# A nanobody against the helical face of ACR123Cp

The surface this nanobody covers on ACR123Cp, a protein from Eremothecium, is mostly helical, with nonpolar side chains set among charged ones and loops at its edge. All structures and effects on binding described here are computed, not measured.

Target: MTQTKTADYTVSTLGGDDVRLLVTMPVELTASKKVPVSIVVSGRCDGVNEELAATVYGVPYKGSDVVTSVLLDTADNRIRDFGSTFCRVLVKKVGLPCYVSVSSSVGRMLDSGDQLAVIRKALEHLTS

Starting nanobody: QVQLQESGGGLVQAGGSLRLSCAASGSISRFNLVGWYRQAPGKQRELVAHSPSGGSANYADSVKGRFTISRDNAKNTVYLQMNSLKPEDTAVYYCNAFRLRGSYDIEDYWGQGTQVTVSS

Backbone model:
């Protein structure tokens, strides 16, 4: 049985409230066990329902390519695009299947600078 | 590989100004995000300002109106102009340059830091 671990990170932003990252991953990253990495990105729930708005699944593909599929979509392109970018980056970084789920509140709070800062911080945590 | 080197720190009286520079050993125009972080003794490193390519700069509430981030692509340098300095601005300041190109090219560079000390 492959064991998993879960970590909860807070990432400060400049355009709004903090962003929370809930990361679930295998304890040991072995190629023989294809247990995925999962990240849930959520914002502040100050009177607003914290519903998932998008979920993107990604896998490594031939060479260094990444293939993604939107499993749960949203009319808000910003949320879907953020989730897709984040997922591709994760798959490239860890070499495993990945899920990225983004709550509806994140799209209302993050500008492009904060989106990049969240991705940067997530990568930092995964490589430490 | 890009190296980042901060300069311009030092000791300054409250109410004074400093301009920090972050010289890059290569082109800075390719980075999607440049920024300044600071770390005071016994505290976590915090984001002070950042400037995405193609978007507006933004600032932590504690420095809005006093600090300005800018780039000079010709000199491959990022600046932080710090005005109306306060003792609580005392920290080591770090420059960061981050690139995410098409989800495949990831670069994350940090400088060594420069000390800013604001005396009352």
């Amino acid at each position: 049985m492959t064991q998993t671990k879960t970590a909860d990170y807070t990432v400060s932003t400049l355009g709004g409230d903090d962003v929370r990252l809930l990361v679930t991953m295998p304890v040991e990253l072995t190629a023989s066990k294809k247990v995925p990495v999962s990240i849930v990105v959520s914002g502040r729930c100050d009177g607003v329902n914290e519903e998932l708005a998008a979920t993107v699944y990604g896998v490594p593909y031939k060479g260094s390519d990444v293939v993604t599929s939107v499993l749960l979509d949203t009319a808000d392109n910003r949320i879907r695009d953020f989730g897709s970018t984040f997922c591709r980056v994760l798959v490239k970084k860890v070499g495993l299947p990945c899920y990225v789920s983004v709550s509806s509140s994140v799209g209302r709070m993050l500008d492009s600078g904060d989106q990049l800062a969240v991705i940067r911080k997530a990568l930092e945590h995964l490589t430490s | 590989q890009v190296q980042l080197q901060e300069s311009g720190g030092g000791l300054v009286q409250a109410g004074g100004s400093l301009r920090l520079s972050c010289a890059a050993s290569g082109s800075i125009s390719r980075f999607n995000l440049v920024g300044w972080y600071r770390q005071a003794p016994g505290k976590q490193r915090e984001l002070v300002a950042h400037s995405p390519s193609g978007g507006s700069a933004n600032y932590a509430d504690s420095v809005k109106g006093r600090f300005t981030i800018s780039r000079d692509n010709a000199k491959n340098t990022v600046y932080l102009q710090m005005n109306s300095l306060k003792p609580e601005d005392t920290a080591v300041y770090y420059c960061n340059a981050f690139r995410l190109r098409g989800s495949y090219d990831i670069e994350d560079y940090w400088g060594q830091g420069t000390q800013v000390t604001v005396s009352s």

Residues are numbered sequentially along each chain, without an antibody numbering scheme.

In the starting model, the nanobody's CDR3 loop lies across target V89, L116, I119, R120 and L123. CDR1 and CDR2 meet the target around G113, and CDR2 also reaches target L14.

## F98S+L100R+S103E

With these three CDR3 swaps, the variant is predicted to bind far more weakly than the starting design. Originally, F98 rests against target L116 and R120, L100 against V89, L116 and I119, and S103 against R88. The variant cannot be placed reliably, so its contacts are unknown. Putting polar groups over a nonpolar patch is a plausible cause, though no swap is isolated.

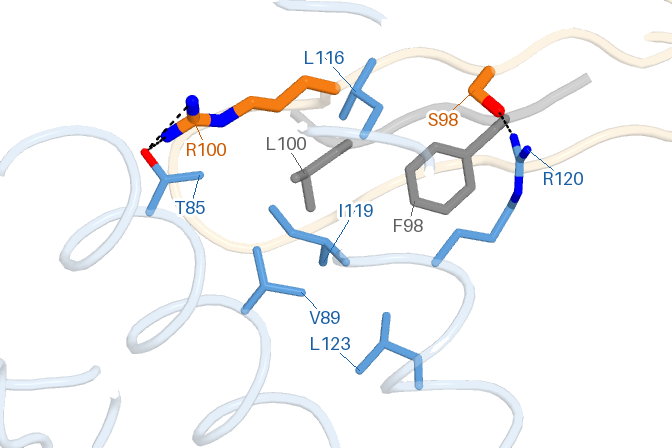
L100R and F98S beside target V89, L116, I119 and R120, with old side chains gray, new ones orange and target residues blue. Dashes in these pictures mark polar contacts in a single prediction; some don't hold up in repeat predictions, and the text doesn't count them.

## G54D

This CDR2 swap is computed to be unfavorable. G54 has no persistent contact with the target, and the aspartate only grazes target S112. So small a change in contacts does not explain the loss.

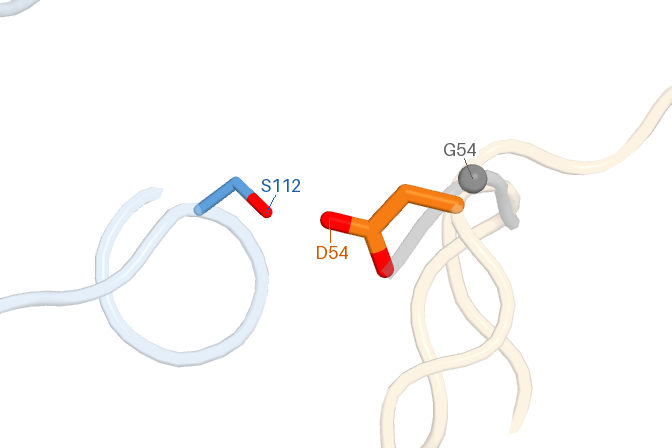
G54D beside target S112.

## L33I+P52S+L100W

Predicted binding is much weaker for this combination. In CDR1, I33 keeps target G113 and L116 but loses A117, while S52 in CDR2 gives up the proline's contact with G113. W100 meets target T85 and V89, leaving L116 and I119. Lost nonpolar contact may outweigh new hydrogen bonds from binder Y37 and N96 to target R120.

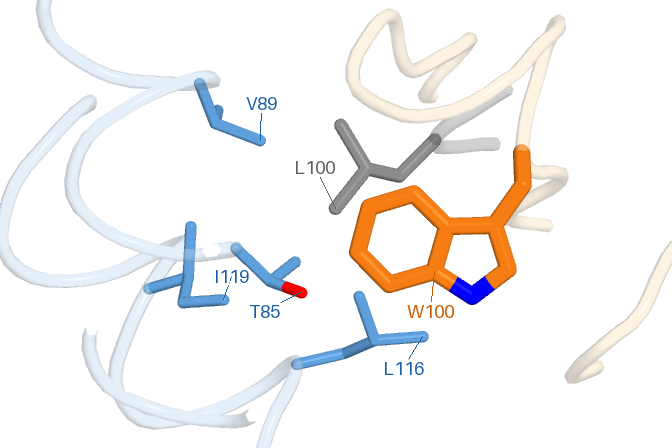
L100W among target T85, V89, L116 and I119.

## N58K+F98L+I106L

This variant is predicted to bind more tightly and becomes the best design so far. In CDR2, K58 keeps the asparagine's contact with target L14 and adds salt bridges to D111 and D114, as suits a long, positive side chain beside an acidic patch. L98 holds target L116 and R120, as the phenylalanine does. Position 106 shifts from target V89 and L123 to V89, I119 and R120.

Binder D105 also gains a salt bridge to target K92, while binder L33 loses some contact. The new charge pairs are an appealing explanation, but the credit belongs to the three swaps together.

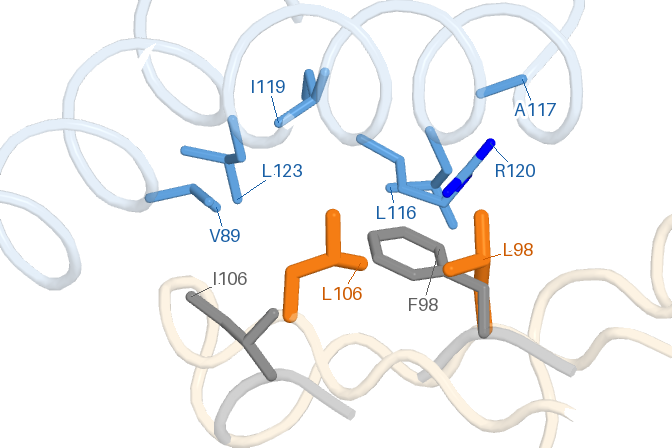
I106L and F98L against target V89, L116, I119, R120 and L123.

## S56T

Predicted binding is essentially unchanged from the best design so far. Neither serine nor threonine at this CDR2 position keeps hold of the target, so the extra methyl group has little to act on. The swap is dropped.

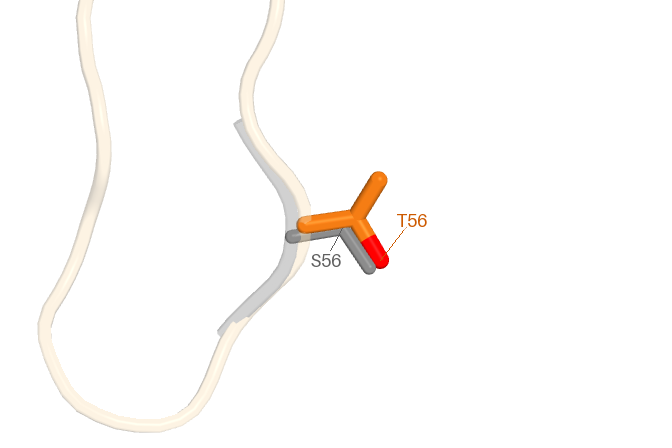
S56T, with no target residue near enough to be drawn.

## L98R

This single swap is computed to be strongly unfavorable. L98 lies against target L116 and the long side chain of R120. The arginine still touches R120, but it loses L116 and brings two positive charges together. Nearby, binder L100 and L106 let go of target L116 and V89, respectively. Repulsion and the loss of nonpolar packing probably both contribute.

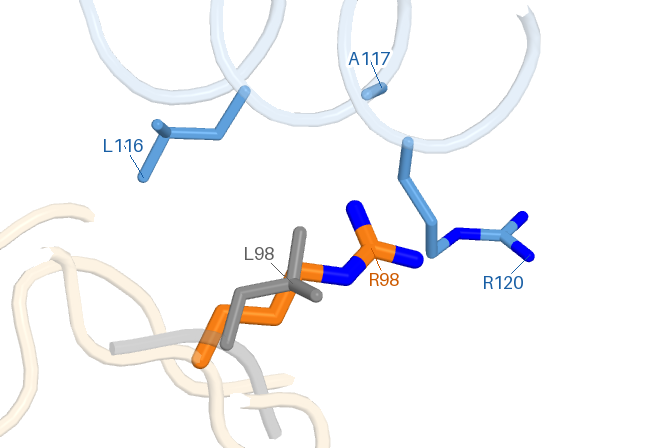
L98R beside target L116, A117 and R120.

## G54D with K58, L98 and L106 in place

On this background, G54D leaves predicted binding about the same and is not kept. The aspartate now forms a hydrogen bond to target S112, where glycine has no lasting contact, but the salt bridge from binder D105 to target K92 disappears. A new hydrogen bond need not bring a net gain, and a swap's effect can depend on its background.

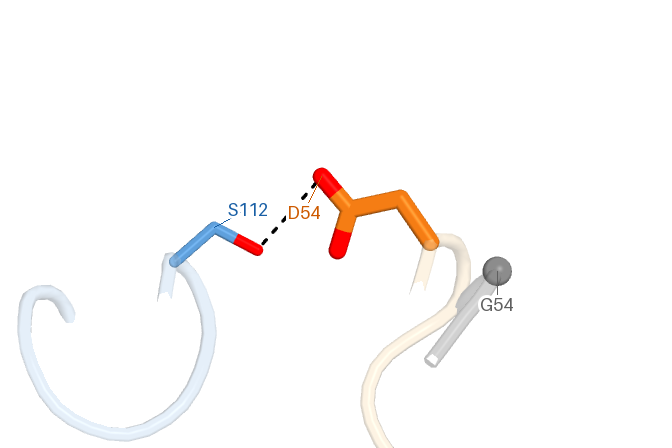
G54D next to target S112.

## Y104G

The glycine variant is predicted to bind more tightly and takes over as the best design so far. The CDR3 tyrosine leans on target R88 and K92, whereas glycine only brushes R88, V89 and K92. Elsewhere, binder L33 regains target L116, and binder H50 and P52 settle against G113, although L100 leaves L116 and S103 loses a backbone hydrogen bond to R88. The more flexible CDR3 may let the other loops seat better.

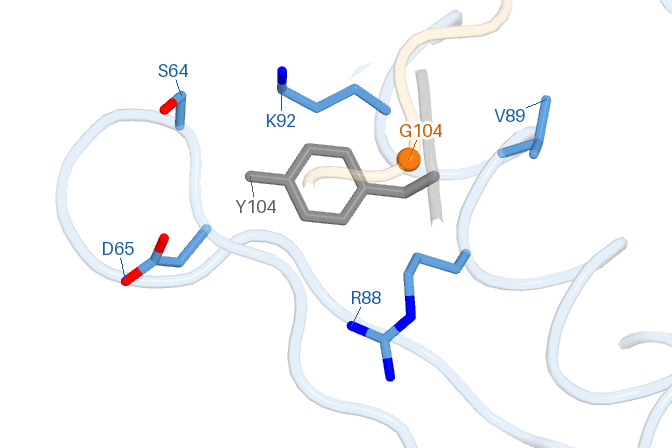
Y104G near target D65, R88, V89 and K92.

## L33T+Y59F+L98F

Together, these swaps are predicted to make binding far weaker. The smaller, polar T33 keeps target G113 but loses L116. F98 touches L116 without the leucine's contact to R120. In CDR2, position 59 skims target L14 as either residue and loses a faint contact with G15. Thinner packing around target L116 and R120 may be responsible, but the swaps cannot be separated.

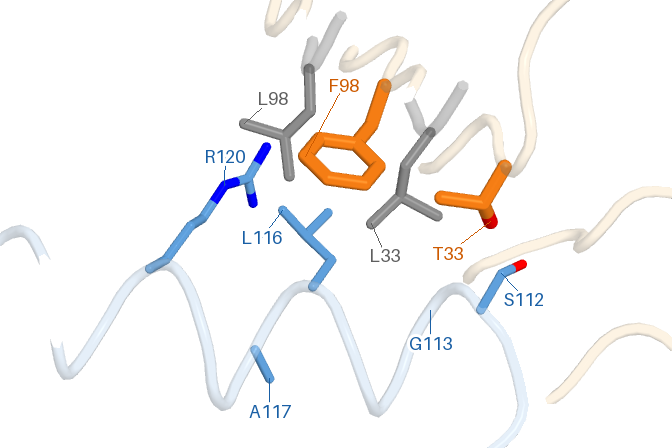
L33T and L98F near target G113, L116 and R120.

## G104W

Tryptophan is computed to be roughly neutral, so glycine stays. The large ring lies against target R88, V89 and K92, which glycine hardly reaches. Meanwhile, binder L106 loses target V89 and framework W110 loses R120, so gains and losses may cancel. Since the biggest side chain matches the smallest, bulk alone cannot explain why tyrosine does less well here.

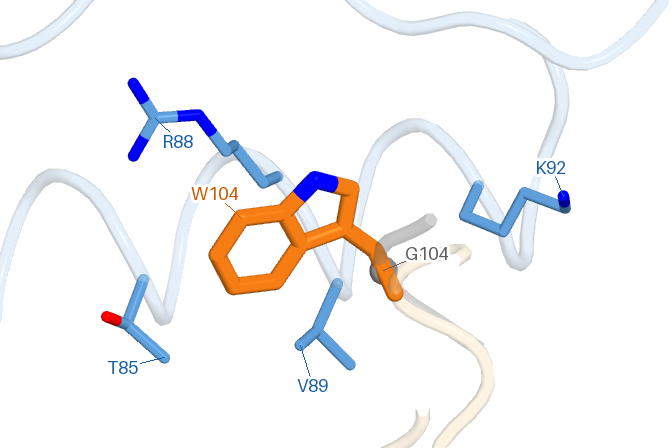
G104W against target T85, R88, V89 and K92.

## D108E

Lengthening this CDR3 acid makes no appreciable difference to predicted binding, and D108 is retained. Both side chains lie along target R120 and form a salt bridge with it. Binder L106 and W110 lose contact with R120, while Y37 gains a hydrogen bond to it. The charge pair appears to tolerate either length.

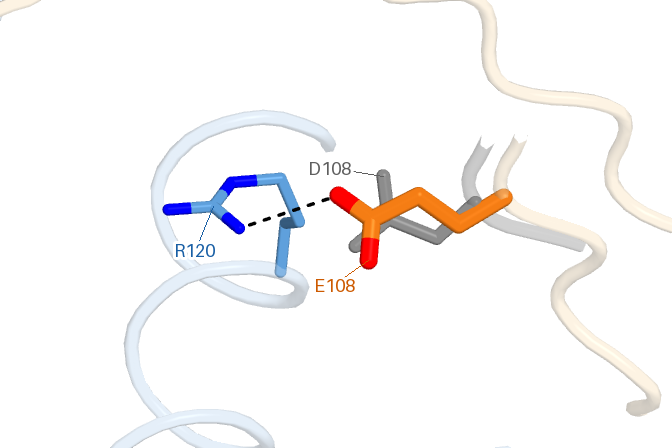
D108E beside target R120.

## L106V

The valine variant is predicted to bind more weakly. L106 spans target V89, I119, R120 and L123, but valine, one carbon shorter, reaches only V89 and L123. Binder L100 picks up target V89, L116 and I119 without making up the loss, and binder D105 eases away from target K92. This patch seems to reward a longer reach from position 106.

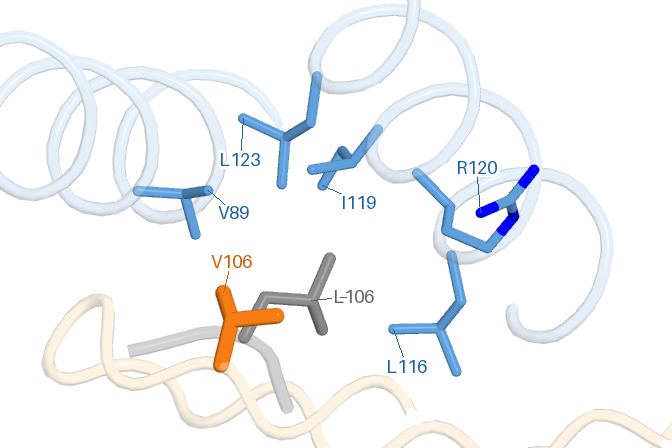
L106V among target V89, I119, R120 and L123.

## N32I+L33F+L106F

This combination is computed to be highly unfavorable. Yet each new side chain keeps its predecessor's partners on the target: I32 in CDR1 touches L116, F33 touches G113 and L116, and F106 covers V89, I119, R120 and L123. The contacts do not account for the result, and no single swap can be blamed.

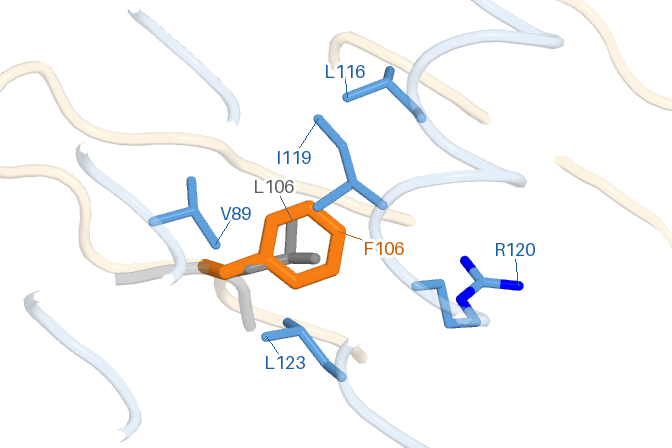
L106F against target V89, I119, R120 and L123.

## Y59L

The variant is predicted to bind about as tightly as the best design so far, which stays unchanged. Tyrosine makes glancing contact with target L14 and G15, and leucine with L14 alone. The ring apparently contributes little at this rim of the interface.

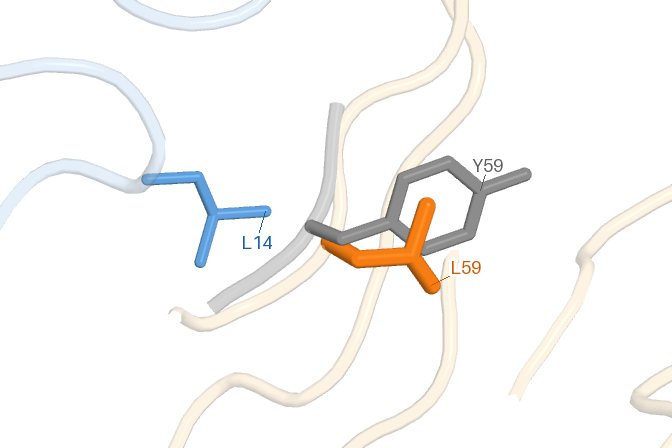
Y59L near target L14.

## L98F+D105Y+L106Y

These three CDR3 swaps are computed to be neutral overall and are not adopted. F98 adds target L123 to L116 and R120. Y105 gives up the salt bridge to target K92 and scarcely meets it. Y106 keeps V89 and L123, loses I119 and R120, and forms a hydrogen bond to target K93. The changes may offset one another, and they show that aromatic rings can be accommodated at 98 and 106.

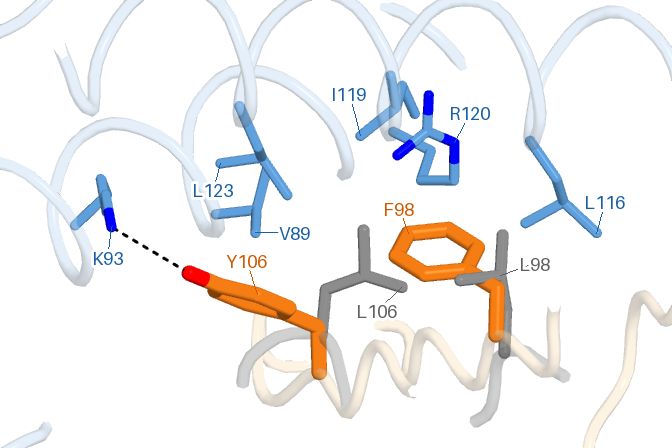
L106Y and L98F among target V89, K93, L116, R120 and L123.

## The final design

The best design overall carries N58K+F98L+Y104G+I106L. It is predicted to bind far more tightly than the starting nanobody, with a confidently modelled interface.

Final nanobody: QVQLQESGGGLVQAGGSLRLSCAASGSISRFNLVGWYRQAPGKQRELVAHSPSGGSAKYADSVKGRFTISRDNAKNTVYLQMNSLKPEDTAVYYCNALRLRGSGDLEDYWGQGTQVTVSS

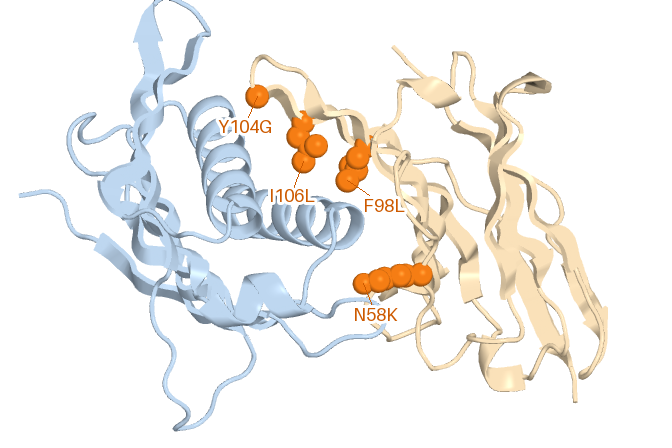
The whole final complex, with the target pale blue, the binder pale orange and the side chains that differ from the start as orange spheres.

## What this target wants from a binder

The predictions favor nonpolar CDR3 side chains over the helical patch: leucine at binder position 98 against target L116 and R120, and leucine at 106 across V89, I119, R120 and L123. Arginine at 98 and the shorter valine at 106 are each computed to be unfavorable on their own. Binder L33 and P52 cover target G113, with L33 also reaching L116. Every variant that replaces L33 is predicted to bind much more weakly, though always with other swaps present.

Around this core, the favored design pairs opposite charges: binder K58 with target D111 and D114, D105 with K92, and D108 with R120, where glutamate serves about as well. Framework R45 also pairs with target E124. None of these pairs is shown to be essential by itself.

At binder position 104, the predictions favor glycine over tyrosine, with tryptophan about equal to glycine. The swaps tried at 54, 56 and 59 offer no predicted gain. Nor does an added hydrogen bond from binder Y37 to target R120 ever accompany an improvement. Above all, the predictions favor keeping the nonpolar patch covered and avoiding a positive charge at 98, next to target R120.